How does a small protein grip a helical surface where aromatic rings and methionines lie among charged and polar side chains? Burying a greasy group is usually favorable, while taking water away from a charge has a price. Our target, a phasin family protein from Rhizobiaceae, poses this problem to a 67-residue minibinder with two helices.

Target sequence: MLNIEEANRKSKEAVDGVLKSYSEVAKSWQAIATETGEFSRKYMQDATSYFEQLMGVRTIEAALELQTNFAKSSYETAVAQTSKLTELYSELGKTLVKPLEAAASQSTSVFTKTTL

Starting binder: SREQMRLDERDYRRFLRKASELLSRARDDGDPALVELTLAIARVARGFFDELMAKLRVAEALAALSN

This is the structural model for those sequences.
Amino acid sequence: MLNIEEANRKSKEAVDGVLKSYSEVAKSWQAIATETGEFSRKYMQDATSYFEQLMGVRTIEAALELQTNFAKSSYETAVAQTSKLTELYSELGKTLVKPLEAAASQSTSVFTKTTL
Amino acid sequence: SREQMRLDERDYRRFLRKASELLSRARDDGDPALVELTLAIARVARGFFDELMAKLRVAEALAALSN
Repeated sequence: MLNIEEANRKSKEAVDGVLKSYSEVAKSWQAIATETGEFSRKYMQDATSYFEQLMGVRTIEAALELQTNFAKSSYETAVAQTSKLTELYSELGKTLVKPLEAAASQSTSVFTKTTL
Repeated sequence: SREQMRLDERDYRRFLRKASELLSRARDDGDPALVELTLAIARVARGFFDELMAKLRVAEALAALSN
């Protein structure tokens, strides 16, 4: 019943679909890693600068100003990152569903025919 | 991405040096509030650095699969 050339073509299409979905997952993960990486680098740079500046102050007033500026910058950056990460993680979730749906559909067809 | 991991490790080592210098000053000055603040910031920075390294390693591995 099943044409060998048709079965080979279907199998290749299934493999190609899974590989394409993995490529999309890799792109989505790279976007997340880029965004979180930029935040982490900024925090470390700002904290380093804060410590360097704090070593140079001699008054409580100057120290409190530096602490306030660091806290404000950290808060503003964290708020902006939260919104952007929410979008990126939502996209990753959608991308992860695609290969599972494709694999389940193709595996069901193959398993039905193979287990006879 | 390996070059980026190396640059980020350099920046983290610089951060740790500055934190250590500030801790030494705070201990010499008898300022326990500054000691606690410095350690709290260092704990947060370590968390971000560990997460950054883990994500960069995953991103590098995924990129290798694309090639």

Every structure and binding outcome here is computed, not measured. Each variant makes replacements in the incumbent, the best binder so far, and is judged against it.

## Variant 1

Does predicted binding rise after V to R at position 58?

Result: No, it falls steeply. The binder's V58, on helix 2, rests against the target's W29; with arginine, no reliable complex emerges. A long, charged side chain probably fits poorly here.

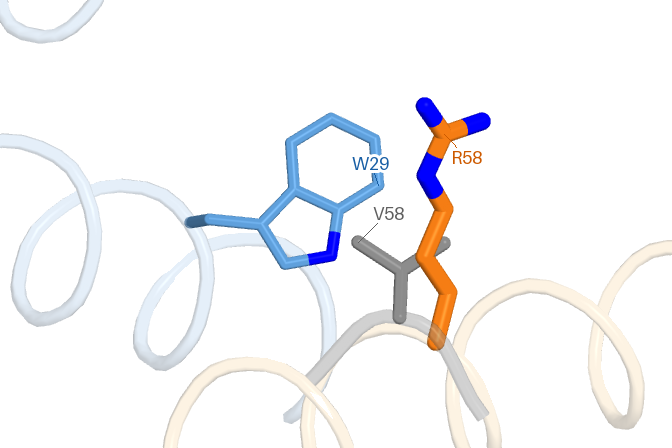
V to R at position 58, overlaid on the incumbent's pose, with the old side chain gray, the new orange and target W29 blue. These views use one predicted model apiece and draw its polar contacts as dashes; the text counts only contacts that most of the models share.

## Variant 2

Is F to E at position 15 a predicted upgrade or downgrade?

Result: A large downgrade. On helix 1, F15 lies against target A47 and F51, whereas glutamate leaves the binder's placement uncertain. Burying a charge on that nonpolar patch is presumably costly.

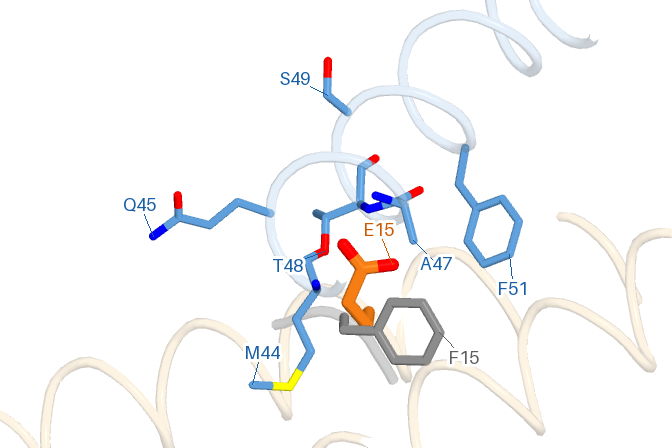
F to E at position 15, overlaid near target M44, A47, T48 and F51.

## Variant 3

Making E to F at position 21 and T to R at position 38 would impair recognition. True?

Result: True, predicted recognition suffers badly. Binder E21 grazes target M55, and binder T38 meets target F51. The variant has no dependable pose; arginine may crowd that ring, but either replacement could be responsible.

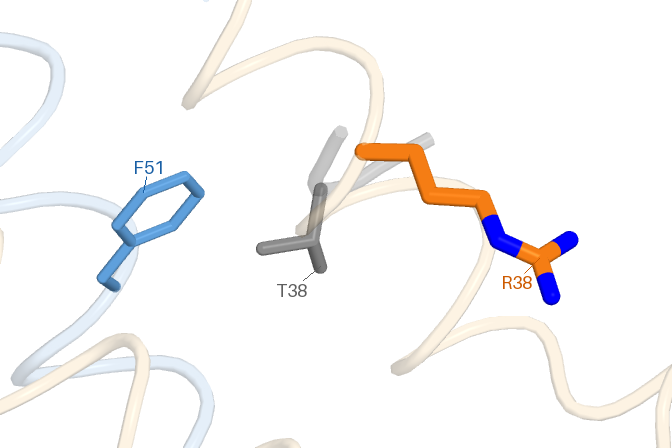
T to R at position 38, overlaid beside target F51.

## Variant 4

Does binding rise after V to A at position 58?

Result: No, the prediction stays about flat, and the incumbent stays. Alanine only brushes target W29, so valine's packing seems dispensable. Arginine's trouble was therefore probably its added bulk or charge.

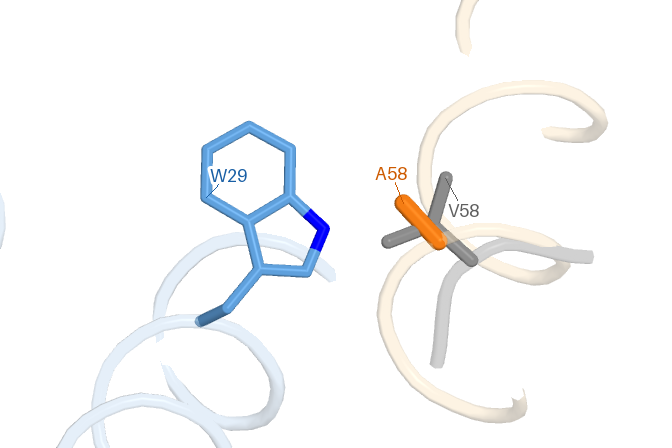
V to A at position 58, beside target W29.

## Variant 5

Is L to V at position 34 an upgrade or a downgrade?

Result: A large predicted downgrade. L34, on helix 2, hardly reaches target L54, yet the valine variant finds no convincing placement. The contacts do not explain this.

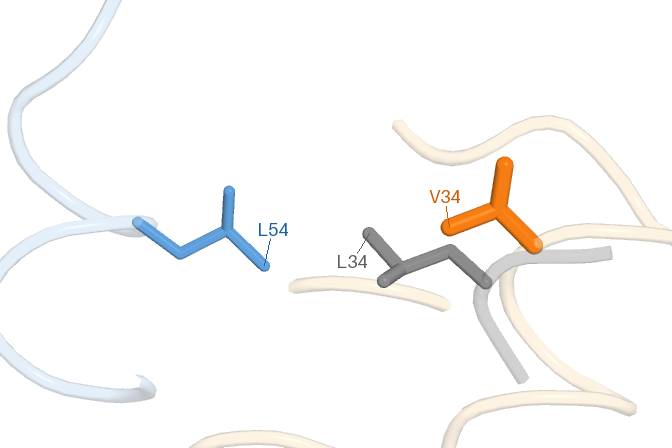
L to V at position 34, overlaid near target L54.

## Variant 6

Would R to G at position 25, with A to V at position 59, impair recognition?

Result: Yes, severely, by prediction. Binder R25 lies against target M55 and hydrogen-bonds to the target backbone at L54, M55 and V57; binder A59 skims target W29 and Q30. No reliable pose remains. Glycine may loosen helix 1, though the replacements cannot be separated.

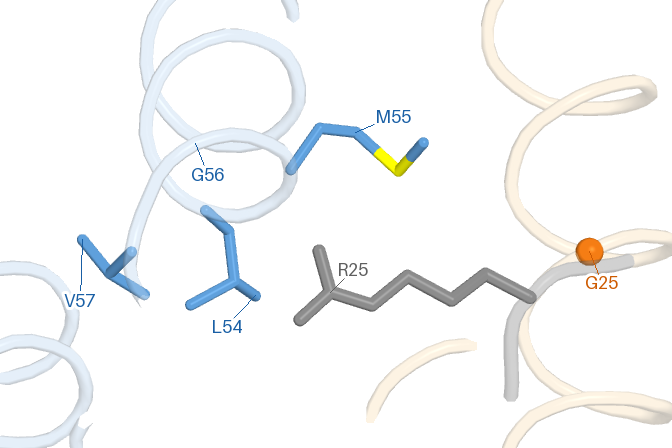
R to G at position 25, overlaid near target L54, M55 and V57.

## Variant 7

Does predicted binding rise after A to H at position 59?

Result: No, it holds roughly level, and we keep alanine. Histidine makes no lasting target contact. Elsewhere, gains such as a hydrogen bond from binder K55 to target T36 may offset lost packing on target W29 and F51.

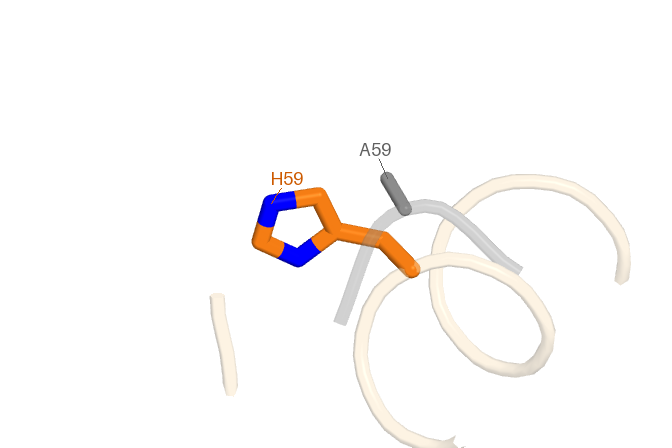
A to H at position 59, with the old binder overlaid on the new pose and no target residue close enough to draw.

## Variant 8

Upgrade or downgrade: L to P at position 22?

Result: A steep predicted downgrade. Binder L22 nestles among target F51, L54 and M55, and proline yields no trustworthy complex. Lacking a backbone amide hydrogen, it probably disrupts helix 1 as well as that packing.

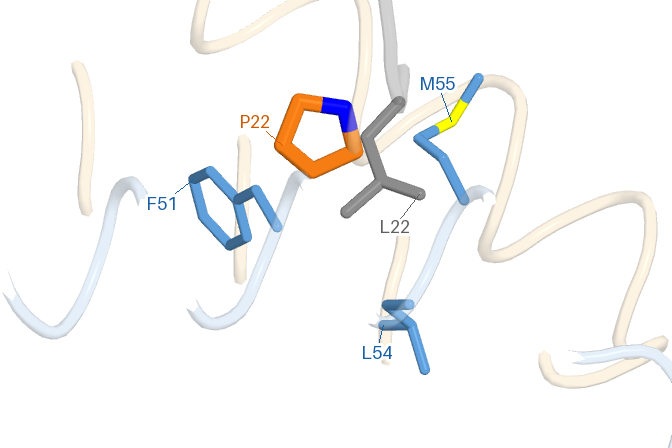
L to P at position 22, overlaid against target F51, L54 and M55.

## Variant 9

Pairing L to K at position 22 with I to M at position 41 would impair recognition. True?

Result: True, predicted recognition drops sharply. Both original residues touch target F51, and binder I41 also meets target Y50 and F70. The variant's pose is unresolved. Burying lysine is a plausible cause, but methionine may contribute.

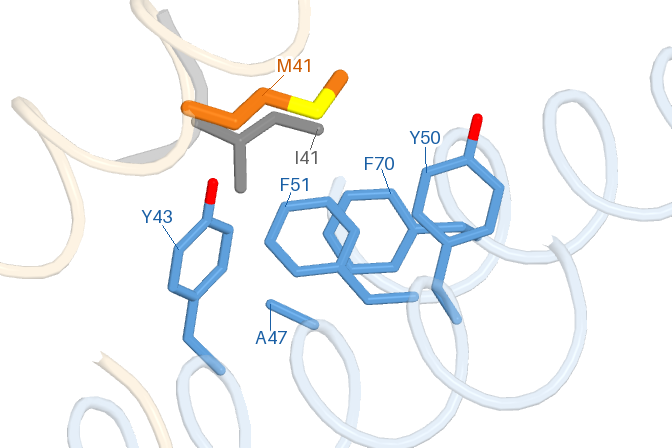
I to M at position 41, overlaid among target Y43, Y50, F51 and F70.

## Variant 10

Does binding rise after R to L at position 25 and T to V at position 38?

Result: Yes, predicted binding rises, and this becomes the incumbent. Leucine gives up arginine's hydrogen bonds but still covers target M55, while valine keeps target F51. Binder E21 and I41 gain packing on target M55 and Y43, respectively. Trading threonine's hydroxyl for a methyl may suit the aromatic neighbor, although neither replacement earns the credit alone.

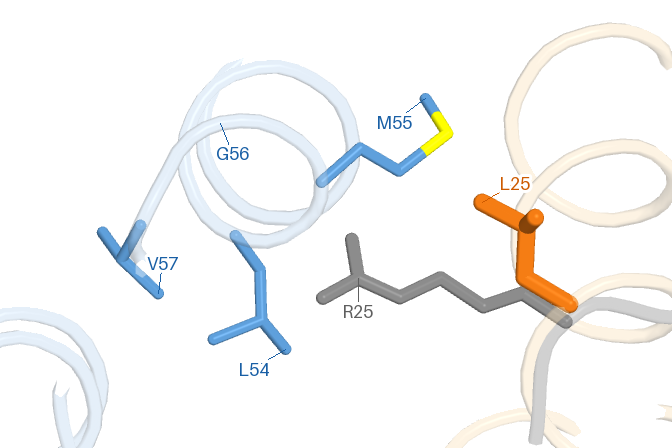
R to L at position 25, near target L54, M55 and V57.

## Variant 11

Is L to S at position 65, with N to S at position 67, an upgrade or a downgrade?

Result: A major predicted downgrade. Binder L65 leans on target Y22, while N67, in the binder's tail, has no stable partner. The variant cannot be placed confidently, perhaps for want of leucine's packing.

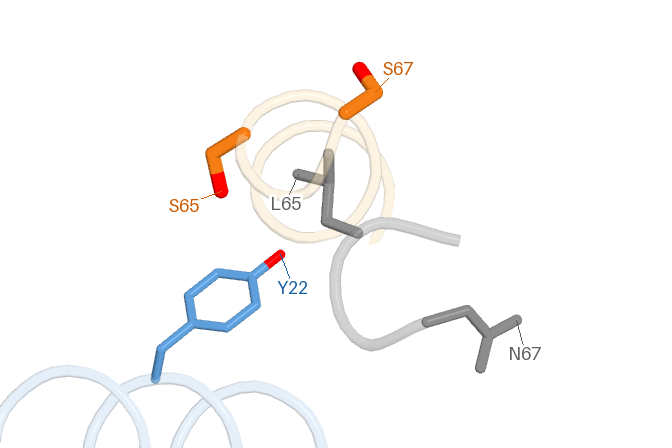
L to S at position 65 and N to S at position 67, overlaid with target Y22.

## Variant 12

Would R to H at position 14 impair recognition?

Result: Yes, the predicted loss is large. On helix 1, R14 touches target T48 and forms a salt bridge with target E52. Histidine, shorter and mostly neutral, gives no reliable pose; lost reach, charge or helix stability could each matter.

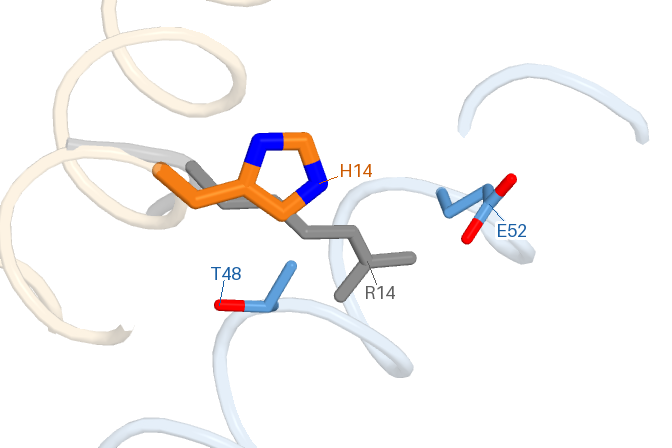
R to H at position 14, overlaid near target T48 and E52.

## Variant 13

Does predicted binding rise after L to F at position 22 and V to E at position 44?

Result: No, it falls a long way. Binder L22 fits against target F51, L54 and M55, and binder V44 against target Y43; afterward, placement is uncertain. Crowding, buried charge or both may be responsible.

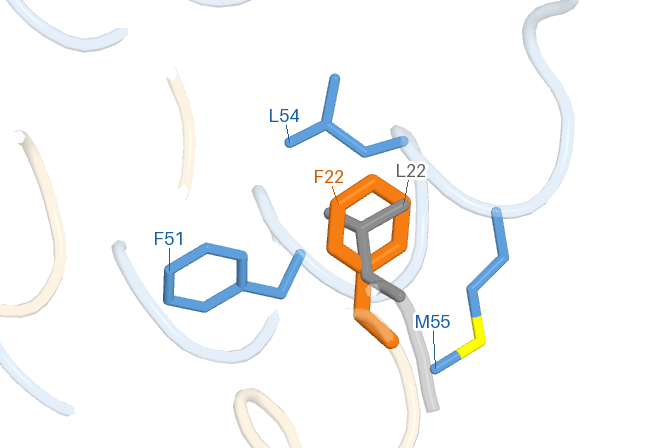
L to F at position 22, with target F51, L54 and M55.

## Variant 14

Is I to P at position 41 an upgrade or a downgrade?

Result: A large predicted downgrade. Proline retains target Y50, F51 and F70 but loses Y43. Binder L37 gains contacts, while binder E21 and F49 release target M55 and M44, respectively. These shifts suggest a distorted helix 2.

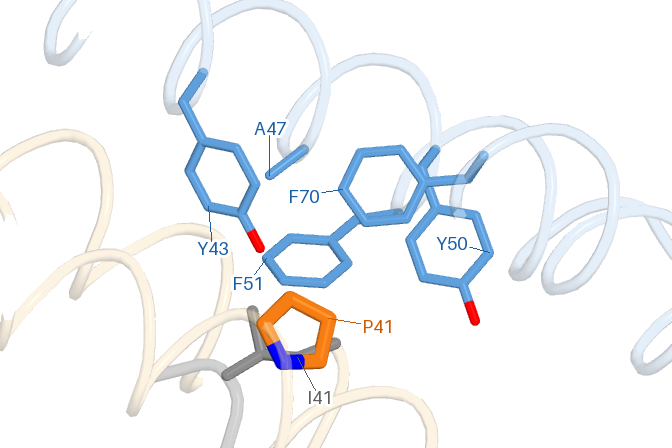
I to P at position 41, among target Y43, Y50, F51 and F70.

## Variant 15

On its own, L to S at position 65 would impair recognition. True?

Result: True, predicted recognition is far poorer. Small, polar serine loses leucine's hold on target Y22. That loss could also account for variant 11.

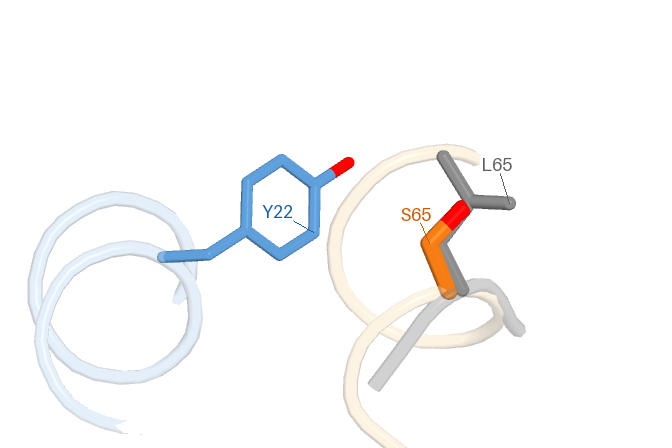
L to S at position 65, with target Y22.

## Variant 16

Does predicted binding rise after D to L at position 8?

Result: Yes, it rises, giving a new incumbent. This helix 1 position trades a salt bridge with target R41 for packing on target M44. Binder L7 takes over from Q4 against target R41, and binder Q4 hydrogen-bonds to target Q30 and T34. Binder R14 also loses its bridge to target E52, so the new contacts apparently outweigh those charge pairs.

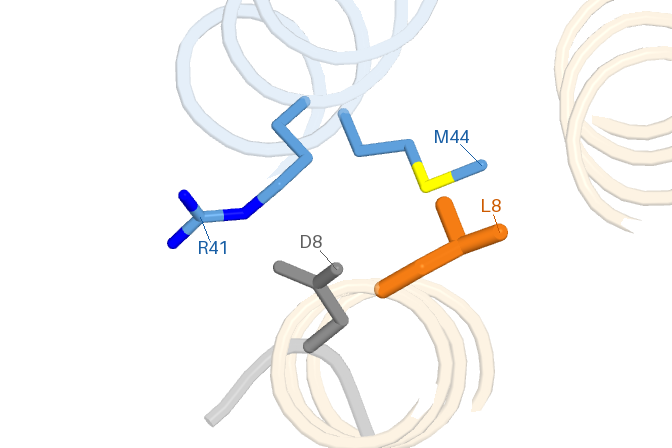
D to L at position 8, with target R41 and M44.

## Variant 17

Upgrade or downgrade: L to R at position 25?

Result: Neither; a predicted sideways move, so leucine stays. Arginine also lies along target M55 and adds a hydrogen bond to its backbone. This hints that valine drove variant 10's gain, though the background has since changed.

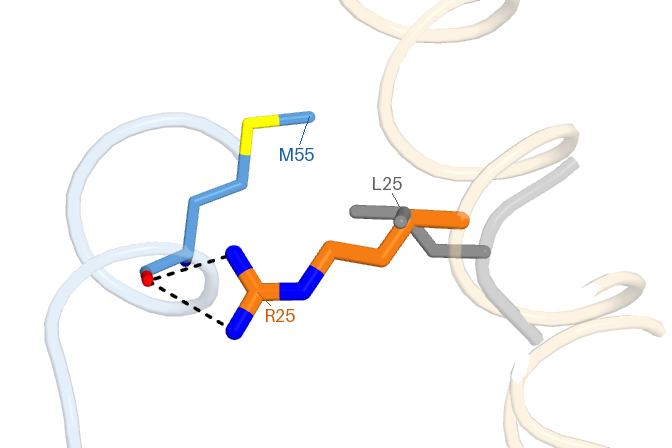
L to R at position 25, beside target M55.

## Variant 18

Would A to W at position 19 impair recognition?

Result: Yes, predicted recognition worsens greatly. Tryptophan touches target F51 as alanine does, and binder L52 gains target A33, but binder K18 and L37 lose target M55 and Y50, respectively. The big ring probably wedges neighboring surfaces apart.

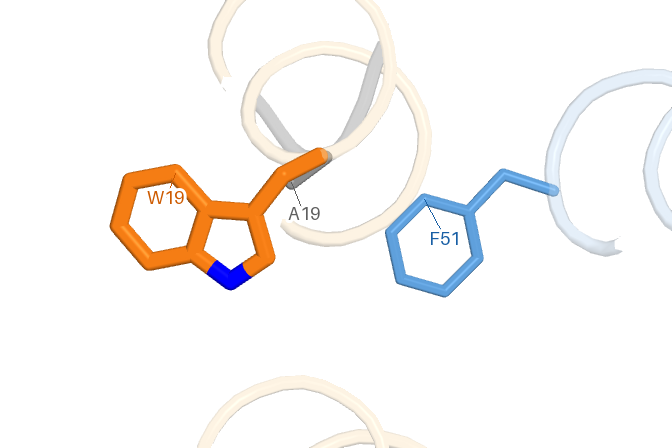
A to W at position 19, beside target F51.

## Variant 19

Does predicted binding rise after L to A at position 52?

Result: Yes, it rises, and the replacement is kept. On helix 2, alanine retains target T36 but gives up G37. Binder L8 now reaches target S40 and R41, and binder F48 gains a backbone hydrogen bond with target S40. A smaller side chain may let the helices settle closer.

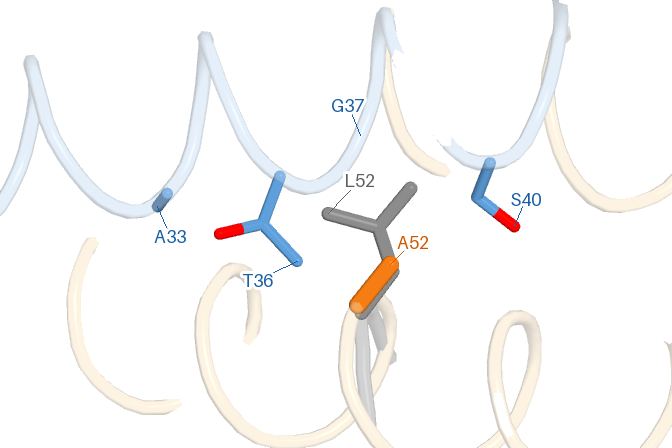
L to A at position 52, near target A33, T36, G37 and S40.

## What does this target want?

Variant 19 is the overall best, with far better predicted binding than the start. It carries D to L at position 8, R to L at position 25, T to V at position 38 and L to A at position 52.

Its sequence: SREQMRLLERDYRRFLRKASELLSLARDDGDPALVELVLAIARVARGFFDEAMAKLRVAEALAALSN

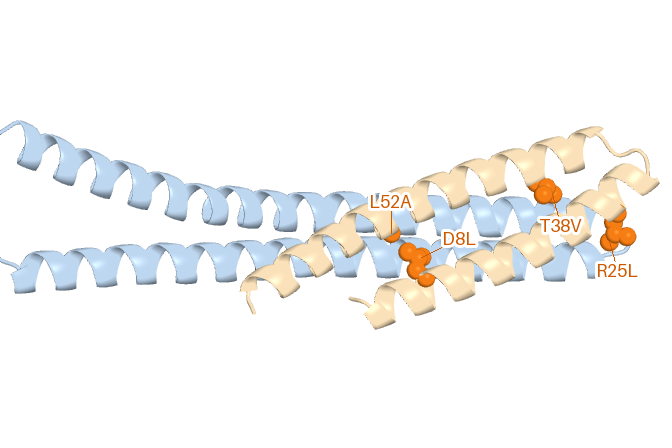
The final complex, with the target pale blue, the binder pale orange and side chains that differ from the start as orange spheres.

The predictions favor a long, closely fitted nonpolar face. Binder F15, A19, L22, V38 and I41 surround target F51; binder V44 and F48 cover target Y43; binder L8 meets target M44; and binder L65 holds target Y22. Polar support comes from binder Q4, D11 and K55.

They also favor small side chains at binder positions 19 and 52, leucine over valine at 34, and arginine over histidine at 14. Position 25 accepts leucine or arginine, 58 valine or alanine, and 59 alanine or histidine. They argue against proline within either helix, charge at positions 15 and 58, serine at 65, and extra bulk where the fit is already close.